Q: How does this nanobody sit on its target, Protein LURP-one-related 7 from Arabidopsis thaliana?

Target: MADSETPYHPDPEDLRRIPVDLFASKKLPGLSSGDLGFADSSEHLVFILRKSSSSLKSLLDSSGVPLFSISRLHNGVWELHKGDVEKRKDLVLTVKRTSKRFSKTESEVSFAGESSENLVIKGVPFQKSCTIYSQDSIVAQTSLMYKLRQIYVGRSKFRLTIFPGSIDHSLVVAMVAIFLQG

Starting design: ELQLVESGGGLVQAGGSLTVSCAASGRTFNDYAMGWSRQAPGKERELVAGITEGGSLYYADTVKGRFTISRDNAKNTLYLQMNSLKPEDTAMYYCAADQWWGKSGYQYLDYWGQGTQVTVSG

Co-folded model of the target and the binder:
Amino acid sequence: MADSETPYHPDPEDLRRIPVDLFASKKLPGLSSGDLGFADSSEHLVFILRKSSSSLKSLLDSSGVPLFSISRLHNGVWELHKGDVEKRKDLVLTVKRTSKRFSKTESEVSFAGESSENLVIKGVPFQKSCTIYSQDSIVAQTSLMYKLRQIYVGRSKFRLTIFPGSIDHSLVVAMVAIFLQG
Amino acid sequence: ELQLVESGGGLVQAGGSLTVSCAASGRTFNDYAMGWSRQAPGKERELVAGITEGGSLYYADTVKGRFTISRDNAKNTLYLQMNSLKPEDTAMYYCAADQWWGKSGYQYLDYWGQGTQVTVSG
């Protein structure tokens, strides 16, 4: 029975369809020195980005459990692998730069296994400008917190807005991290 | 810790060229986004050029086509080649690094050098 008893009564699934903001910061409760944290609007840590070496980085959950490893191949292609696994095991996606004009960069995301839907990332990596597209729809977008620059002198701080969709938020953060590195 | 020391500044005539260098000490040089900012007397600091860990470039419109940023990770050195110099390019030039990517405006990078003076006469 199709039920429309209330003109505006969002069910739990509809509430999960509002955009989610994550705030990148180098100083958060529970964050180790040298890491970059992604926090919710209440400053609760959600994801941690950690550099293991010049070509290998880890994305961790709030408890420090590895979710993905990020690695750069010799040909400039980036790979995302699940968990604390070696390169090329449990490959999740690759990111390849497809266009570069002065400061503007475009990259393509290809998922492992089924490759029916690639994503496109556009922006200016050095300026932390990053928008992820699925065809014509925006999956996620960064914005700068310029009004708070004086408060956060010497910090890398930006907002990542993830729009409702089927793509896991941890994958979105990983793709942003890859794109902004270059 | 990352330490940055600029060199290569000096006096040059308008239309001339100059390369400034930034020597970095630290094991993780290639993990940093790097950039050059400048500050002329009485003016705000301006981001001139930047380069990410992966080699993506940024140039301010005022220097685009005239300046070239590059990095040599084997030598832990950042370069700024400045061609077709103008009197308005006169400034103290600062090398800077950001552990986690660059920022717009680059007045708020993690590490800064002491600067090297470039003076363009004529």

A: All structures and binding effects described here are computed, not measured. Numbering runs sequentially along each chain, without an antibody scheme.

In the binder's CDR3, W100 lies against target L36, L49 and their neighbours, while W101 occupies a largely nonpolar site that includes target L36, F158, A177 and L180. Binder D98 and D110 form salt bridges with target K26. In CDR2, T52 and Y58 rest on target F126, and E53 pairs with target K51 and K57. This design is the first reference.

Q: What happens with G to N at position 54 and W to Y at position 101?

A: Predicted binding is greatly reduced, and the mutant has no reliable pose. In the reference, binder G54 makes a backbone hydrogen bond with target Q181, which an added side chain might disturb. Tyrosine at 101 would bring a hydroxyl into mostly nonpolar surroundings. Either mutation could be responsible.

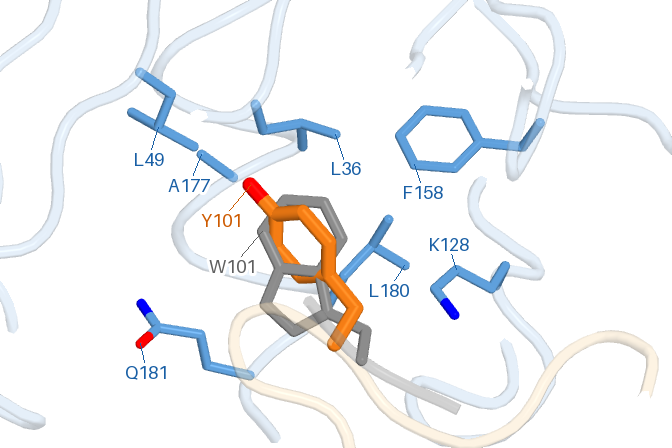
W to Y at position 101, with the old side chain gray, the new one orange and target residues, including L36, F158 and L180, blue. Each close-up shows one of several predicted models, with close polar atoms joined by dashes; the text counts only contacts that most of the models share.

Q: And I to W at position 51 with W to M at position 101?

A: This pair is predicted to be strongly deleterious. Binder I51, in CDR2, only grazes target F126, and tryptophan may be too bulky there. Methionine keeps position 101 nonpolar but replaces a broad ring with a flexible chain. No dependable pose emerges to distinguish these explanations.

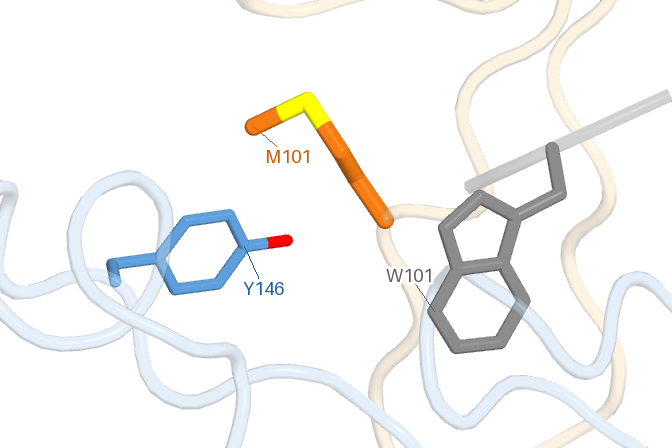
W to M at position 101 with target Y146, the old binder superimposed on the new pose.

Q: What about T to N at position 52 and S to N at position 104?

A: They are expected to reduce affinity sharply. Binder T52 sits against target P125 and F126 and hydrogen-bonds to the backbone of target Q181, a double role suited to its methyl and hydroxyl groups. S104, in CDR3, just brushes target Q127 and L144. Asparagine may fit either place poorly, but the mutant's placement is too uncertain to tell.

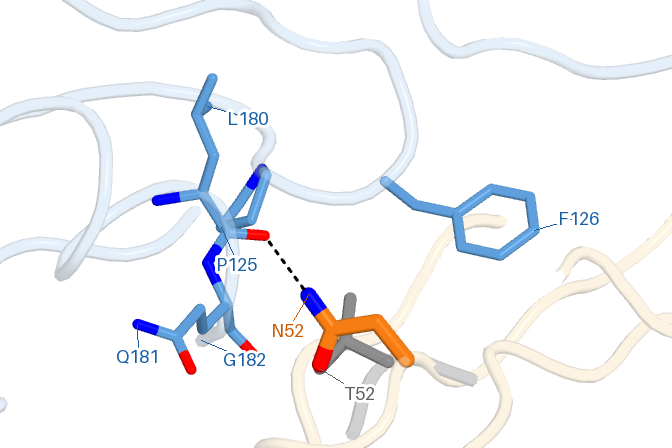
T to N at position 52, with target P125, F126 and Q181.

Q: How does W to Y at position 101 fare alongside S to D at position 104?

A: Predicted binding falls steeply, with no convincing pose. Besides the tyrosine hydroxyl in the nonpolar site, this mutant would put a charge near target L144, and burying either could be costly. Both tyrosine mutants fare badly, though neither isolates that mutation.

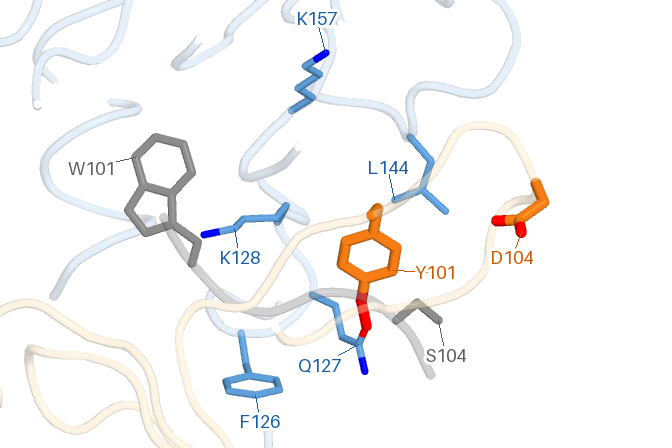
W to Y at position 101 and S to D at position 104, with target F126, K128 and L144, the old binder overlaid on the new pose.

Q: What comes of S to N at position 104 with D to S at position 110?

A: The combination is predicted to be highly deleterious. Serine cannot keep the salt bridge between binder D110 and target K26, which is a plausible cause. Without a trustworthy pose, the contribution of the asparagine stays unclear.

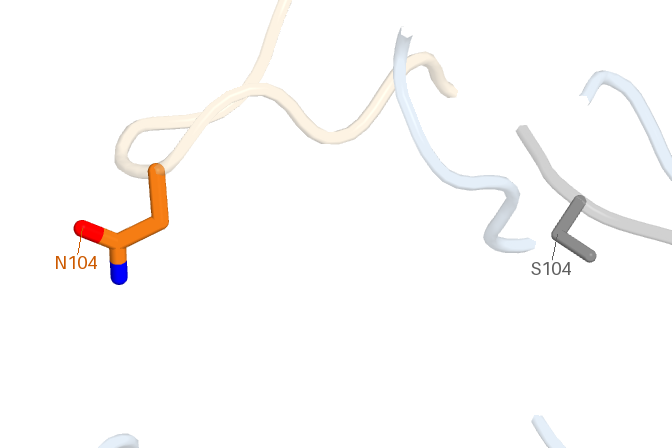
S to N at position 104, with the old binder overlaid on the new pose and no target residue near enough to draw.

Q: How about L to T at position 57 and W to F at position 101?

A: Predicted binding is improved, and this mutant becomes the reference. Binder F101 touches the same target residues as the tryptophan, suggesting that a smaller, wholly nonpolar ring suffices. In CDR2, the backbone hydrogen bond from L57 to target S103 gives way to a bond from T57 to the backbone of target F102. Binder E53 also gains a backbone bond with target Q181, while binder D31 leaves target S54. Neither mutation can take the credit alone.

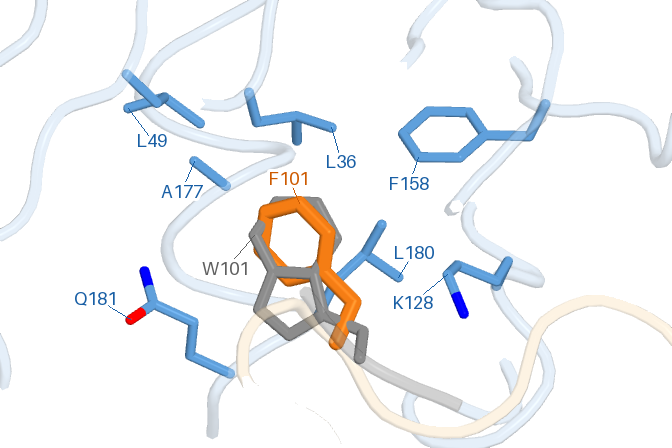
W to F at position 101, with target L36, L49, F158 and L180.

Q: From there, what do E to S at position 53 and F to I at position 101 do?

A: A large drop in affinity is expected. Binder S53 hydrogen-bonds with target R72 and Q181 but lacks the glutamate's salt bridge to target K57. Binder I101 still reaches target K128, F158 and L180, yet loses L36, L49, A177 and Q181, so a branched chain seems to fill the site less well than a ring. Contacts gained in CDR1 apparently do not offset the combined losses.

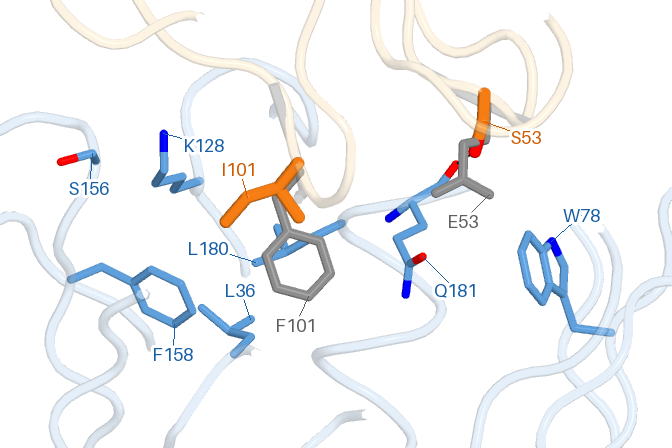
F to I at position 101 and E to S at position 53, with target residues including L36, W78, F158 and L180.

Q: What does G to Y at position 50 do on its own?

A: It is predicted to be strongly deleterious, leaving no well-defined pose. Binder G50, in CDR2, lies at the edge of contact with target F126. There is probably no room for a large ring, since binder L47, T52 and Y58 already gather around that residue.

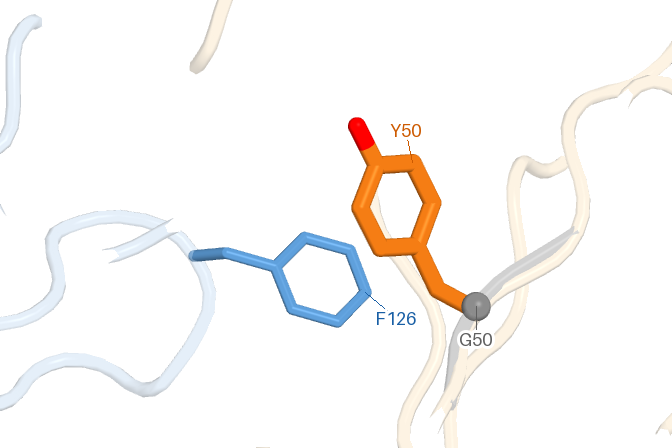
G to Y at position 50 with target F126, the old binder superimposed on the new pose.

Q: And N to D at position 30 with L to F at position 109?

A: These are expected to enhance affinity, and both join the reference. Neither original residue touches the target consistently. Now F109, in CDR3, rests against target F126, while D30, in CDR1, skims target S54. Binder D31 gains a salt bridge to target K51, and binder S56 and Q107 gain hydrogen bonds to target R97 and K128 respectively, though some other contacts lapse. The new aromatic contact is an appealing explanation, but its effect is not isolated.

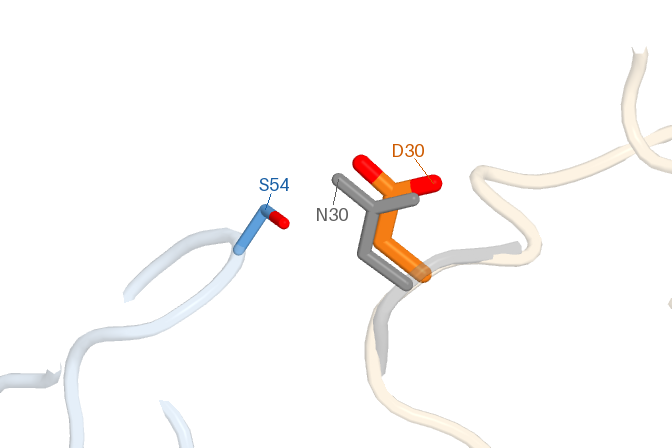
N to D at position 30, with target S54.

Q: What is the effect of D to S at position 110 alone?

A: Predicted binding is drastically reduced, and the binder cannot be placed with confidence. This time the loss belongs to one mutation. The salt bridge from binder D110 to target K26 appears essential, in a role that a short, uncharged side chain cannot fill.

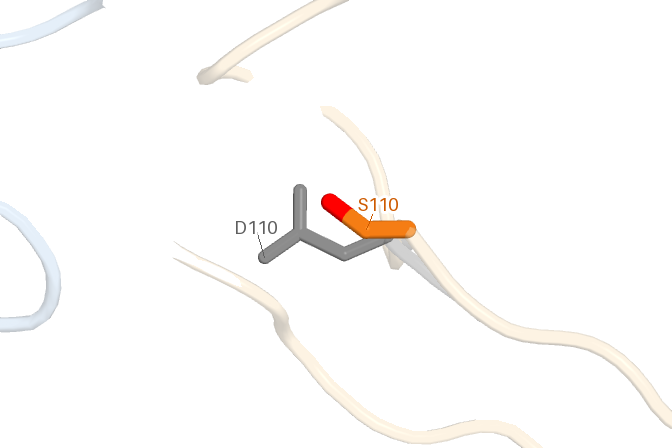
D to S at position 110, with the old binder overlaid on the new pose and no target residue within drawing range.

Q: How does G to V at position 102 compare?

A: It is predicted to be deleterious. Binder G102, in CDR3, lightly touches target F126 and K128. Valine presses against F126 and makes a backbone hydrogen bond to K128, but binder F109 and Q107 lose their respective contacts with those residues, and binder F101 loses target A177. The added bulk seems to displace more useful interactions.

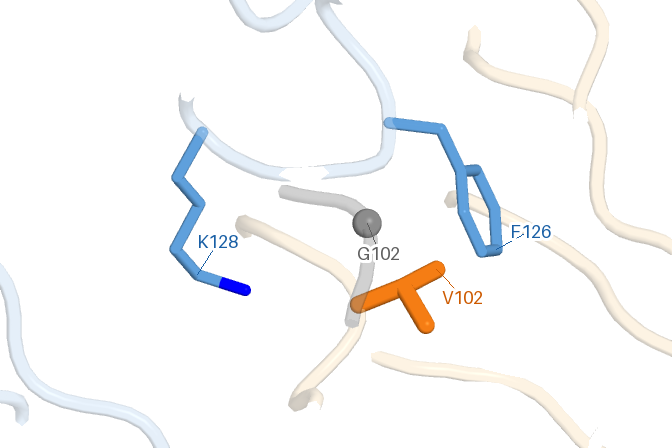
G to V at position 102, with target F126 and K128.

Q: What about Y to V at position 106?

A: Predicted binding is essentially unchanged, so the reference keeps its tyrosine. That CDR3 residue leans on target Y146, whereas valine finds no lasting partner. Contacts shift elsewhere: binder Y108 gains target R155, for example, while binder E53 loses a salt bridge to target R72. The tyrosine's contact may be dispensable, or the changes may cancel.

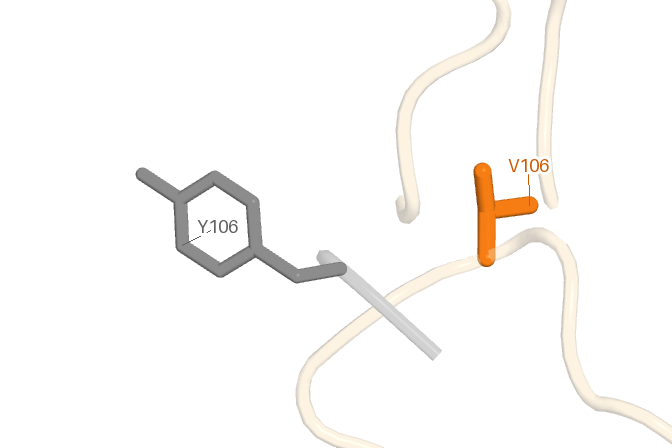
Y to V at position 106, with the old binder overlaid on the new pose and no target residue close enough to show.

Q: And K to A at position 103?

A: This is predicted to be about neutral, and the reference stands. Binder K103, in CDR3, lies near the like charges of target K26 and K128, but also hydrogen-bonds to target S156 and, backbone to backbone, to target F126. Alanine sheds both the charge and those bonds, only grazing target F126, Q127 and K128. Relief from repulsion may balance the lost bonding.

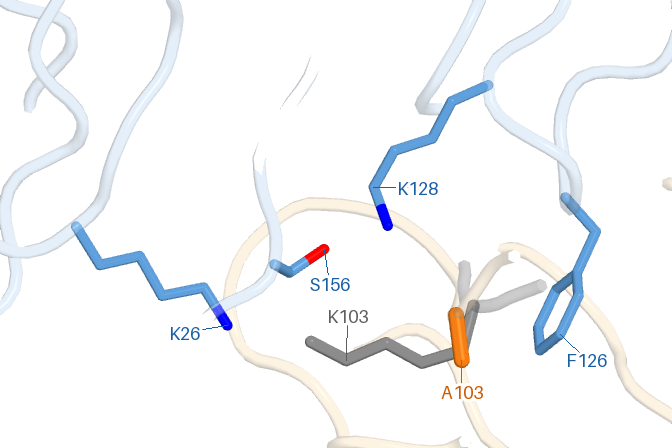
K to A at position 103, with target K26, F126, K128 and S156.

Q: What about K to S at position 103?

A: Serine is predicted to be beneficial, and the mutant becomes the reference. Binder S103 drops the positive charge while keeping the backbone bond with target F126 and adding one to target Q127. Binder S104 settles against target L144, although binder Q107 loses its bond to target K128. Since alanine also removes the charge, the advantage may lie in a loop shape that supports these bonds.

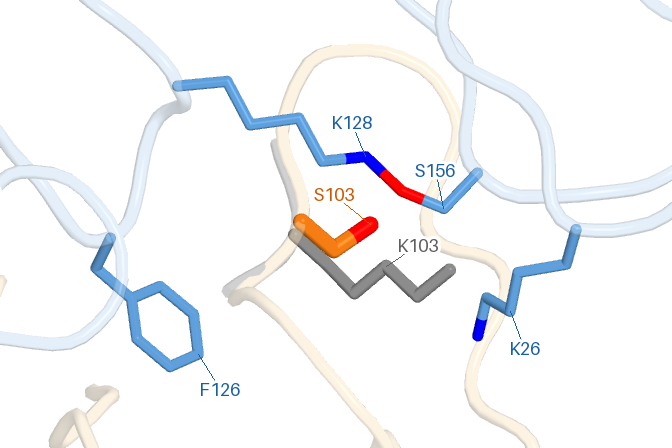
K to S at position 103, with target K26, F126, K128 and S156.

Q: Which design ranks highest overall?

A: It combines N to D at position 30, L to T at position 57, W to F at position 101, K to S at position 103 and L to F at position 109. Its predicted binding is greatly improved over the start, and its interface is modelled with confidence.

Its sequence: ELQLVESGGGLVQAGGSLTVSCAASGRTFDDYAMGWSRQAPGKERELVAGITEGGSTYYADTVKGRFTISRDNAKNTLYLQMNSLKPEDTAMYYCAADQWFGSSGYQYFDYWGQGTQVTVSG

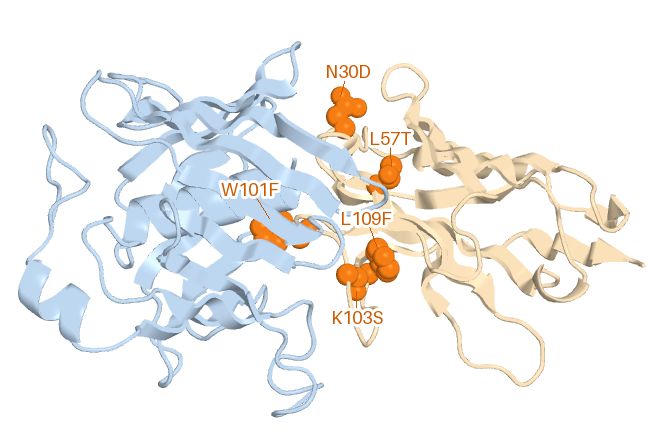
The whole final complex, with the target pale blue, the binder pale orange and side chains that differ from the start as orange spheres.

Q: What does this target want from a binder?

A: The predictions favor aromatic residues on the nonpolar surface around target L36, F158 and L180, with tryptophan at binder position 100 and phenylalanine at 101. They also favor surrounding target F126 with binder L47, T52, Y58 and F109. Acidic binder residues meet the target's positive charges: D98 and D110 at target K26, D31 at target K51, and E53 at target K57 and R72. Near target K26 and K128, serine suits binder position 103 better than lysine, while position 106 tolerates valine.

The clearest things to avoid are removing the acid at 110 and adding bulk at glycines 50 and 102. The predictions also argue against tyrosine, methionine or isoleucine at 101 and the mutations tried at 51 through 54 and 104, although that evidence comes entirely from double mutants.